# Refining a minibinder against NusA

The target is the probable transcription termination protein NusA from a Thermoproteota archaeon.

Target sequence: MKKGINFSNIELEFLSIFELTTSVKAKDCIIDDNFNRVIFLVEPKYVGLAIGKKGENIQLLKKIIKKDAEIIPYYEEPVELIKSCFSPFEIRDAKIITSPKGNKVALVYVDPEIKAKVIGYRGKNVVRARMVLNRYFDISNVIVV

Starting binder sequence: METLWEKLNKLSGEQAQEILDIFVEKYAKEKGIKPSEITNPEELLDFIESNEDEIEKEIEKNQ

Co-folded model of the target and the binder:
């Protein structure tokens, strides 16, 4: 996580509601209006607590914010964060490559049988990964292979 | 100026992946392998960026 990240007023509001409903302080949130969701990044050891028994905390959170809510374990290591962004789907491998033109791109290798699920309806999961990776690693795009 | 990758980001994630798959498949076919067998990701990205004009035409078809 970058030091000195300035949160907008709406981000601060979602982070406060998250903490009130889950008893967990999220490290960050990303607002995705296209999929009507907020993506919360939390320390891996607190993901279960944030979700709550049978999902009770995350269900309450969704009702209060009137949006979908997704919780992603945060990892500082880029490949681990990539895998986190596509949970619960198994990623065979992931690589971050700087193209000859200087653009950073993540290549995500999956079993062909699950590729459509990994991408998600209307690319929902690929967009989540792109938003997270761009925010933390300045990665321009994600290709599922 | 906007990069190829930034232009792709303006499409839905599904549309962008469909366009990229065209060129990933083309690259893999030229190497005689399946996309899942690609071991040289830098070469793949070079191939994709070398086809920027063609990819931009595909992007325009989806707008």
């Amino acid at each position: 996580m970058k030091k000195g990240i300035n949160f907008s007023n709406i981000e601060l509001e979602f982070l406060s509601i998250f903490e009130l409903t889950t008893s967990v302080k999220a490290k960050d949130c990303i607002i995705d209006d296209n999929f009507n969701r907020v993506i919360f990044l939390v320390e891996p050891k607190y993901v279960g607590l944030a979700i709550g028994k049978k999902g009770e905390n995350i269900q309450l959170l969704k009702k209060i914010i009137k949006k979908d809510a997704e919780i992603i374990p945060y990892y500082e290591e880029p490949v681990e964060l990539i895998k986190s962004c596509f949970s619960p789907f198994e990623i065979r491998d992931a690589k971050i490559i700087t193209s000859p033109k200087g653009n950073k791109v993540a290549l995500v290798y999956v079993d062909p049988e699950i590729k459509a699920k990994v991408i998600g309806y209307r690319g929902k999961n690929v967009v989540r990964a792109r938003m997270v990776l761009n925010r933390y690693f300045d990665i321009s795009n994600v290709i599922v292979v | 100026m906007e990069t190829l990758w930034e232009k792709l980001n303006k499409l839905s994630g599904e549309q962008a992946q469909e366009i990229l798959d065209i060129f990933v498949e083309k690259y893999a076919k030229e190497k005689g392998i399946k996309p899942s067998e690609i071991t040289n990701p830098e070469e793949l990205l070079d191939f994709i960026e070398s086809n920027e004009d063609e990819i931009e035409k595909e992007i325009e078809k989806n707008q």

All structures and binding effects described here are predicted by computation, and none has been measured.

## The binder's loop and first helix

The first candidate carries L8F and S36N, and it ranks higher than the starting design. In the binder's loop, S36 only grazes the target, whereas N36 hydrogen-bonds through its backbone to target R92, bonds to the backbone of target V110, and rests against target R92 and P112. Binder position 8, in helix 1, stays marginal. The loop is thus the likelier source of the gain, and both mutations enter the running best.

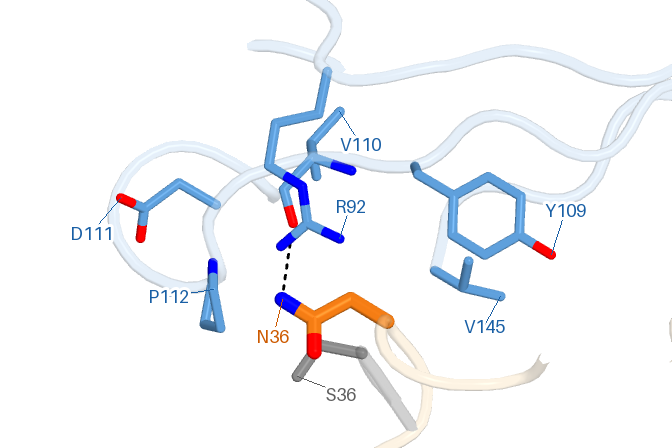
S36N near target R92, V110 and P112, with the old side chain gray, the new one orange and target residues blue. The close-ups each come from a single predicted structure, whose polar contacts are dashed; the description keeps to bonds found in a majority of the models.

W5S, F8V and E14T together rank far lower than the running best. Binder W5 had covered target N103, V105, N141 and I143, while binder E14 lay against target R122. The candidate cannot be placed reliably on the target. Trading a broad ring for serine plausibly empties that patch, though all three side chains shrink.

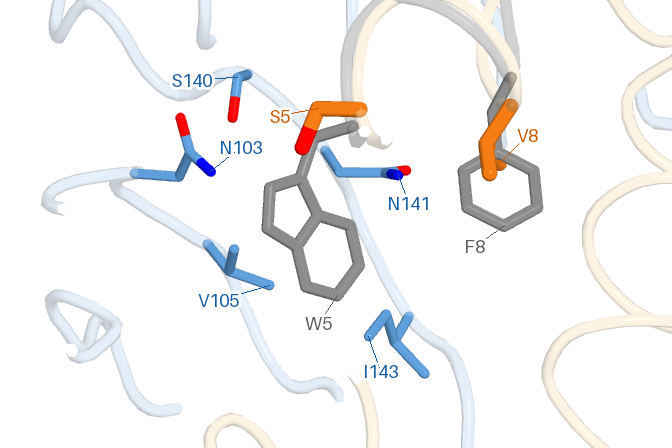
W5S and F8V beside target N103, V105, N141 and I143.

With N36S and E42K, the design is far inferior by the score. Restoring serine removes the loop's hydrogen bonds to target R92 and V110, which supports a role for asparagine. In helix 3, binder K42 still meets target I97 and also reaches P100, but its reversed charge may add to the loss.

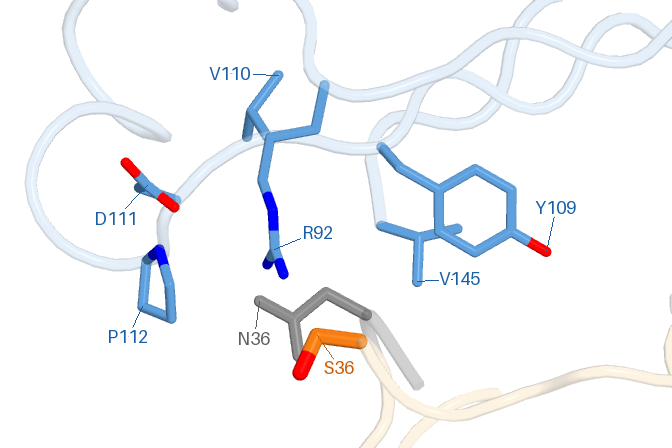
N36S beside target R92, Y109, V110 and P112.

A candidate combining W5R, Q17M and L45V ranks far lower. No dependable arrangement emerges, so only the old contacts offer clues. Binder Q17 had hydrogen-bonded to the backbone of target V142 and V144, using an amide that methionine lacks. Binder W5 and L45 had both covered target V105, where a charged arginine and a shorter valine probably fit poorly.

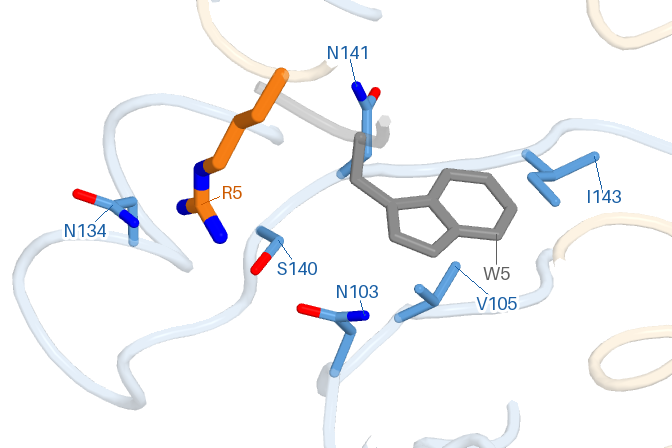
W5R, laid onto the earlier design's pose, near target N103, V105 and I143.

## Helix 2 and the surface around target R122

Pairing G13S with E49Q ranks far lower, and leaves the binder's position uncertain. Binder G13 had skirted target R122, G123, V126 and V127, where even a small side chain might crowd the approach. Binder E49 had hydrogen-bonded to target S99, N103 and the backbone of K101. Glutamine can still form hydrogen bonds, but lacks the negative charge that suits a nearby lysine.

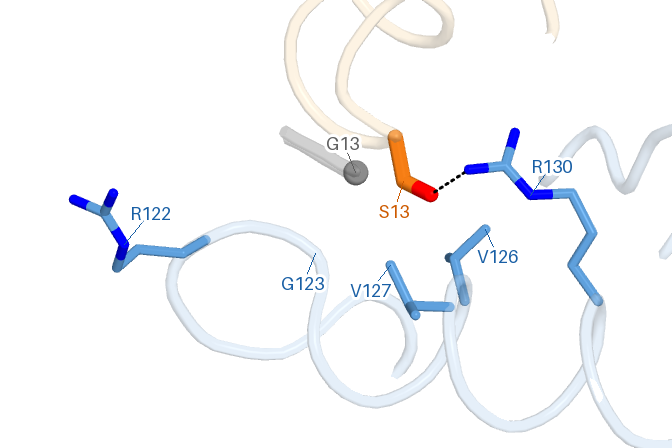
G13S facing target R122, G123, V126 and V127.

The candidate with T3S, L20F and E60R is superior by the score. In helix 2, F20 keeps leucine's contact with target I143 and extends to N141, suggesting that the ring covers this surface more fully. Binder S3 remains peripheral, and R60 makes no lasting contact. Elsewhere, binder E14 gains a hydrogen bond to the backbone of target R122. No mutation is tested alone, and all three join the running best.

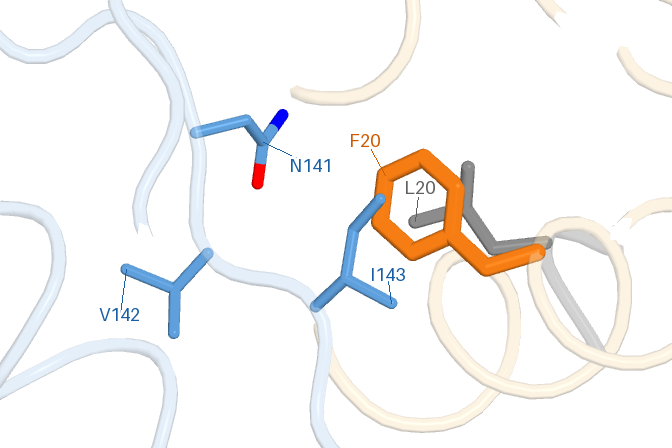
L20F beside target N141, V142 and I143.

Introducing E14I and E37R makes the design rank far lower. Binder I14 still lies against target R122, but its hydrocarbon side chain cannot hydrogen-bond to that backbone. In the loop, E37 had no stable contact, whereas R37 brings positive charge close to target R92. Repulsion and the missing bond may both matter, and binder N9 also loses its hold on target R130.

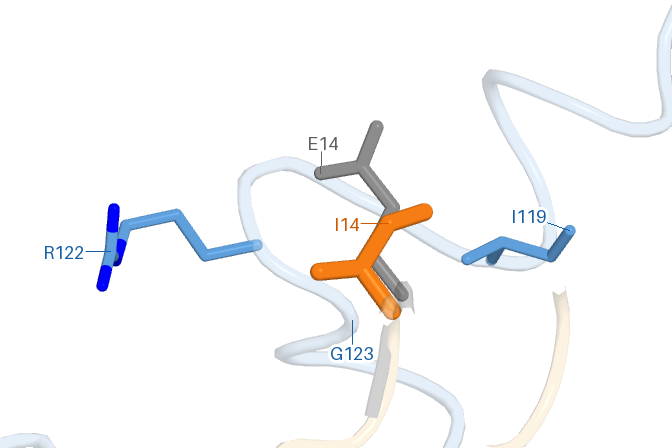
E14I near target I119, R122 and G123.

## Helix 3 and the target's strands

P41F with E52K is far inferior by the score, and no trustworthy complex is predicted. Binder P41 had rested on target I97, where phenylalanine may be too bulky. Binder E52 had formed a salt bridge with target K101, so a lysine there would be expected to turn attraction into repulsion.

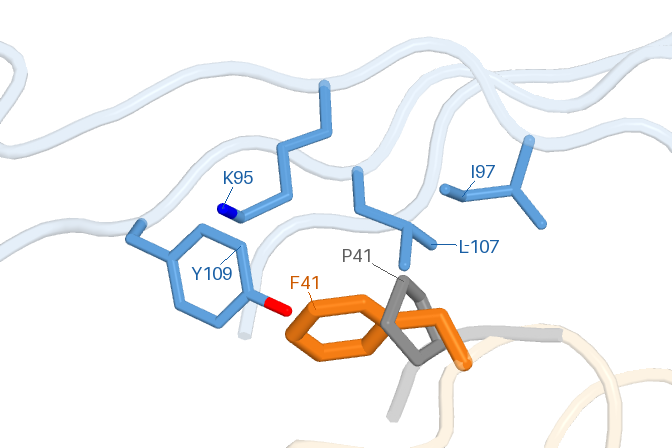
P41F among target K95, I97, L107 and Y109.

W5Y, P41G, E42Y and K61A together rank higher. Binder Y5 keeps a ring against target N103 and V105 and preserves the backbone hydrogen bond to N141, while its packing shifts from target N141 and I143 to S140. Binder G41 only skims target I97, Y42 spans target S99 as well as P100, and position 61 stays out of the interface.

Binder T39 also gains a backbone hydrogen bond to target K95, perhaps because replacing rigid proline with glycine lets the adjoining loop settle. The credit cannot be divided, and all four mutations pass into the running best.

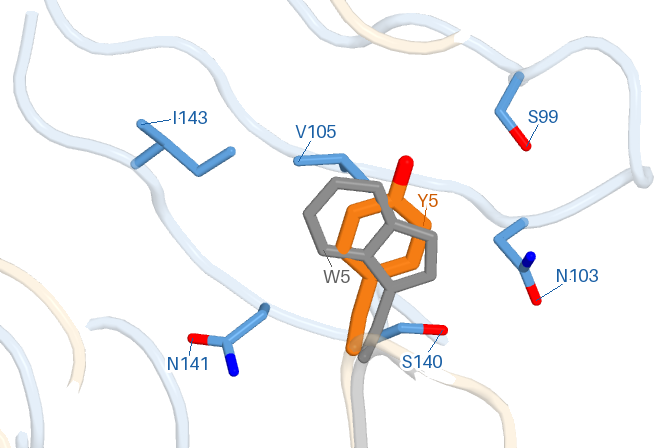
W5Y near target N103, V105, S140 and N141.

Combining F20E and L45F gives a candidate that ranks far lower. Binder F45 adds target L107 and I143 to leucine's contacts, and E20 hydrogen-bonds to target N141. However, the bonds from binder Y5 to target N141 and from binder Q17 to target V142 disappear. New contacts can carry a price: the larger ring may displace its neighbors, and a carboxylate against hydrophobic target I143 may be costly to strip of water.

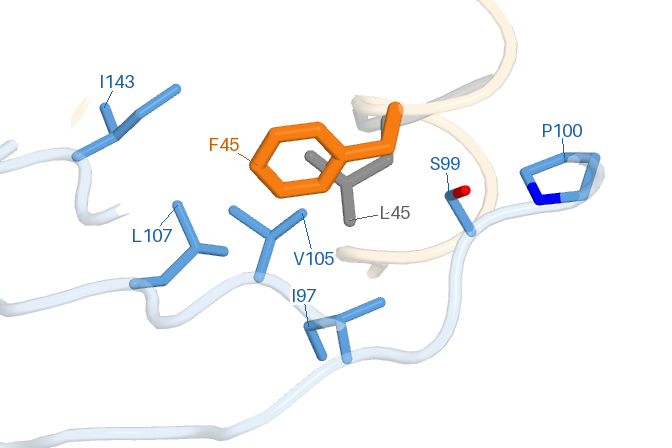
L45F among target I97, V105, L107 and I143.

## The contact with target R130

F8A, N9A and A16S together rank about level with the running best, which stays unchanged. Binder N9 had hydrogen-bonded to target R130; A9 stays against that arginine and bonds through its backbone instead, which may compensate. Binder A8, like F8, only brushes target N141, as S16 now does too. The ring at position 8 seems dispensable in this setting.

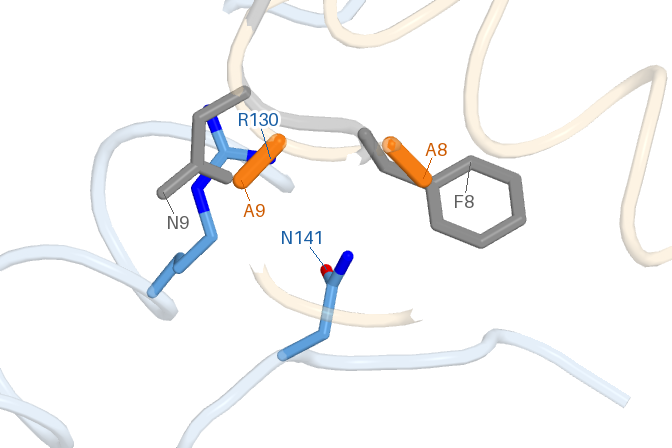
N9A and F8A beside target R130 and N141.

When N9A comes with T39K and D46K, the candidate is far inferior by the score. Here binder A9 touches target R130 without any hydrogen bond. The lysines retain their predecessors' contacts, binder K39 with target K95 and binder K46 with target P100, but add positive charge near target K95 and K101, which may be unfavorable. Helix 2 also loses hydrogen bonds to target R122 and V142.

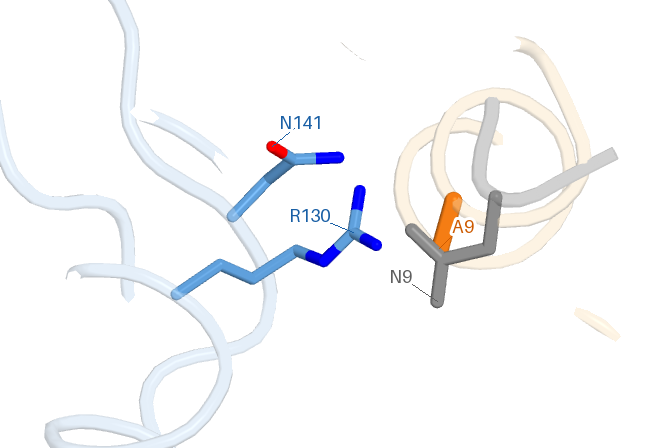
N9A with target R130 and N141.

N9A and D46K, without the mutation at 39, also rank far lower than the running best, so a large drop does not require T39K. The hydrogen bond to target R130 is again missing, and so is the one from the backbone of binder I38 to target Y109. Binder K46 still meets target P100. Either mutation, or both, could be responsible.

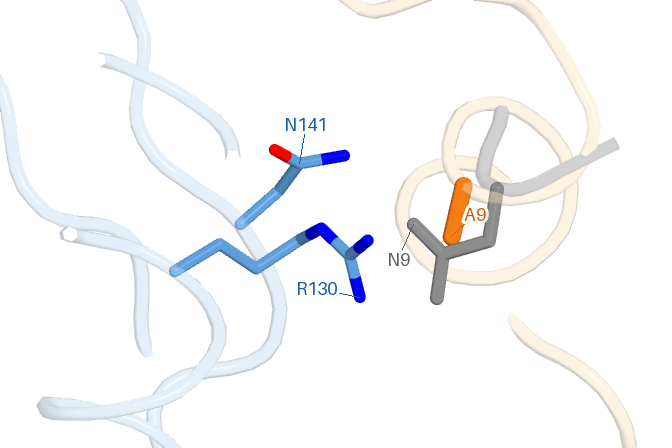
N9A next to target R130 and N141.

## The central face of helix 2

A candidate bearing S12W, G13Q, F20L and L45Y ranks far lower, with no clear placement on the target. Binder G13 had shared a backbone-to-backbone hydrogen bond with target R122, which binder S12 lightly touched. Large side chains could block such a close approach, consistent with the earlier candidate containing G13S. Meanwhile, F20L removes the ring beside target N141, and L45Y puts a bulkier, more polar group where leucine met target I97 and V105.

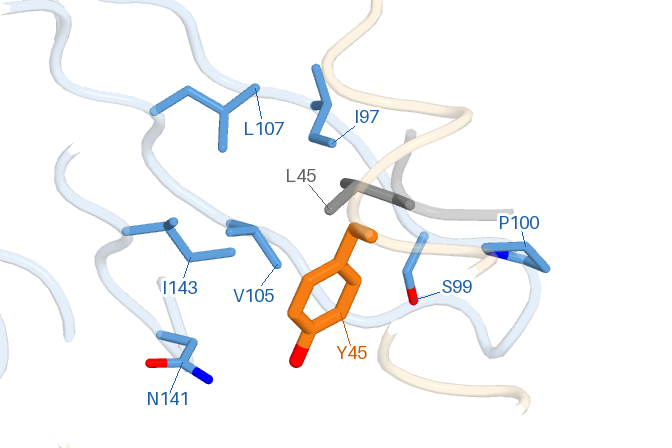
L45Y among target I97, S99, V105 and L107.

Q17L, D21N, I48V and E52K leave the design far inferior by the score. Its bound geometry is unresolved, but the former contacts suggest several costs. Leucine cannot reproduce the hydrogen bonds from binder Q17 to the backbone of target V142 and V144. D21N neutralizes the salt-bridge partner of target K115, and E52K reverses the partner of target K101. Binder I48 had only glancing contact with target I143.

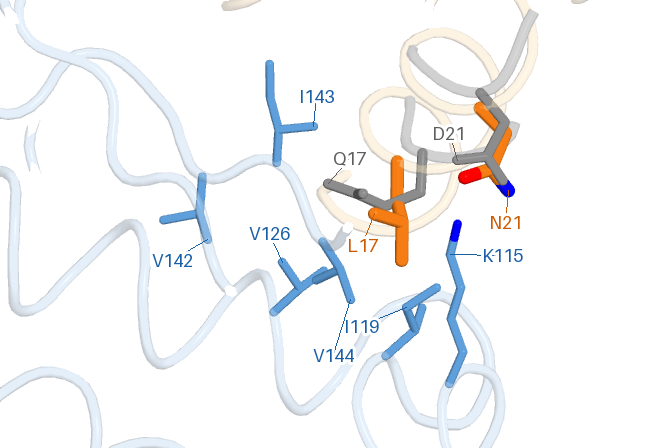
Q17L and D21N, laid onto the earlier design's pose, near target K115, I119, V142 and V144.

With Y5L, Q17W, N36D and Y42R, the candidate ranks far lower and finds no convincing position. Binder Q17 had fitted against target I119, V126 and V144 while bonding to the strand's backbone, a double role that tryptophan is unlikely to fill. The other mutations remove rings from target V105 and P100 and add a charge to the binder's loop, so the cause cannot be narrowed further.

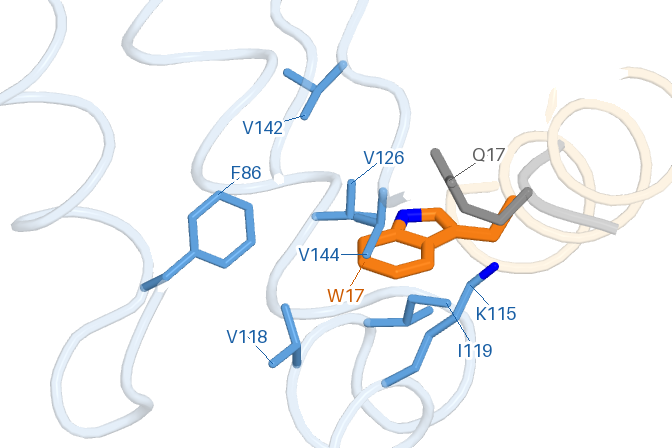
Q17W, laid onto the earlier design's pose, among target I119, V126, V142 and V144.

## Where helices 1 and 2 meet

The combination of N9A, A16S and T39K is far inferior by the score. Binder A9 rests on target R130 without asparagine's hydrogen bond, and S16 makes only a faint new contact there. Binder K39 keeps the backbone bond to target K95, while binder L44 leaves target L107. The candidate that ranks level also has N9A and A16S, so the difference may lie in adding T39K or in keeping F8.

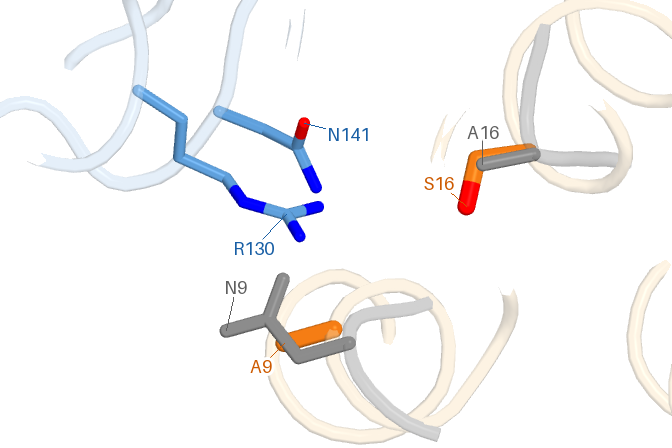
N9A and A16S near target R130 and N141.

N9A paired with Q15K ranks far lower. Binder position 15 has no persistent target contact before or after, while A9 lacks the hydrogen bond to target R130, and helix 2 loses bonds to target R122 and V142. Every N9A candidate missing the R130 bond falls sharply, and the one with a backbone substitute holds level. This suggests that the bond matters, although N9A is never tested alone.

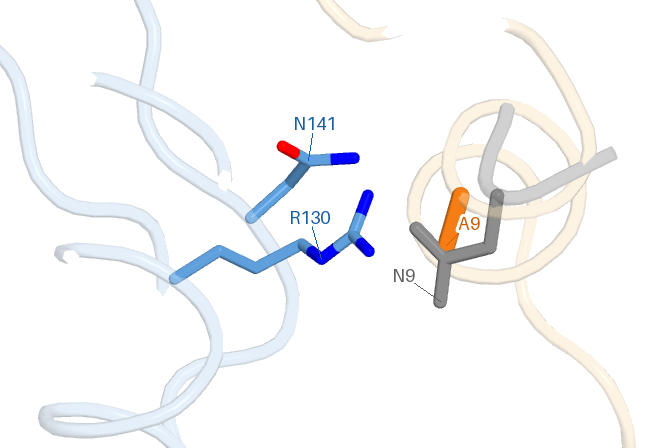
N9A alongside target R130 and N141.

## The interface as a whole

The best design overall carries T3S, W5Y, L8F, L20F, S36N, P41G, E42Y, E60R and K61A. It ranks far higher than the starting design, and its interface is predicted with confidence.

Final binder sequence: MESLYEKFNKLSGEQAQEIFDIFVEKYAKEKGIKPNEITNGYELLDFIESNEDEIEKEIRANQ

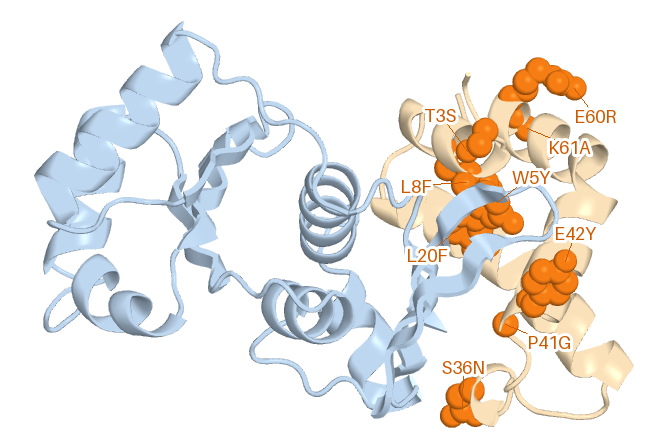
The final complex, with the target pale blue, the binder pale orange and side chains that differ from the start as orange spheres.

Because the mutations come in groups, preferences at single positions are inferences. Over the target's strands, the predictions favor nonpolar coverage of suitable size: an aromatic ring at binder position 5 against target N103 and V105, phenylalanine at 20 against target N141 and I143, and leucine at 45 against target I97 and V105. Glycine at 41 and tyrosine at 42 are favored in combination with tyrosine at 5.

Around this patch, the predictions favor specific polar partners. Binder Q17 bonds to the backbone of target V142 and V144, binder N9 to target R130, and binder G13 and E14 to the backbone of target R122, while asparagine at 36 suits the loop beside target R92. Acidic side chains complement the target's lysines, with binder D21 at target K115 and binder E49 and E52 at target K101.

The predictions disfavor candidates that remove the ring at binder position 5, add a side chain at 13, replace Q17 or L45, or give up the hydrogen bond to target R130. They also disfavor those that neutralize the acidic contacts or bring positive charge toward target R92 and K101.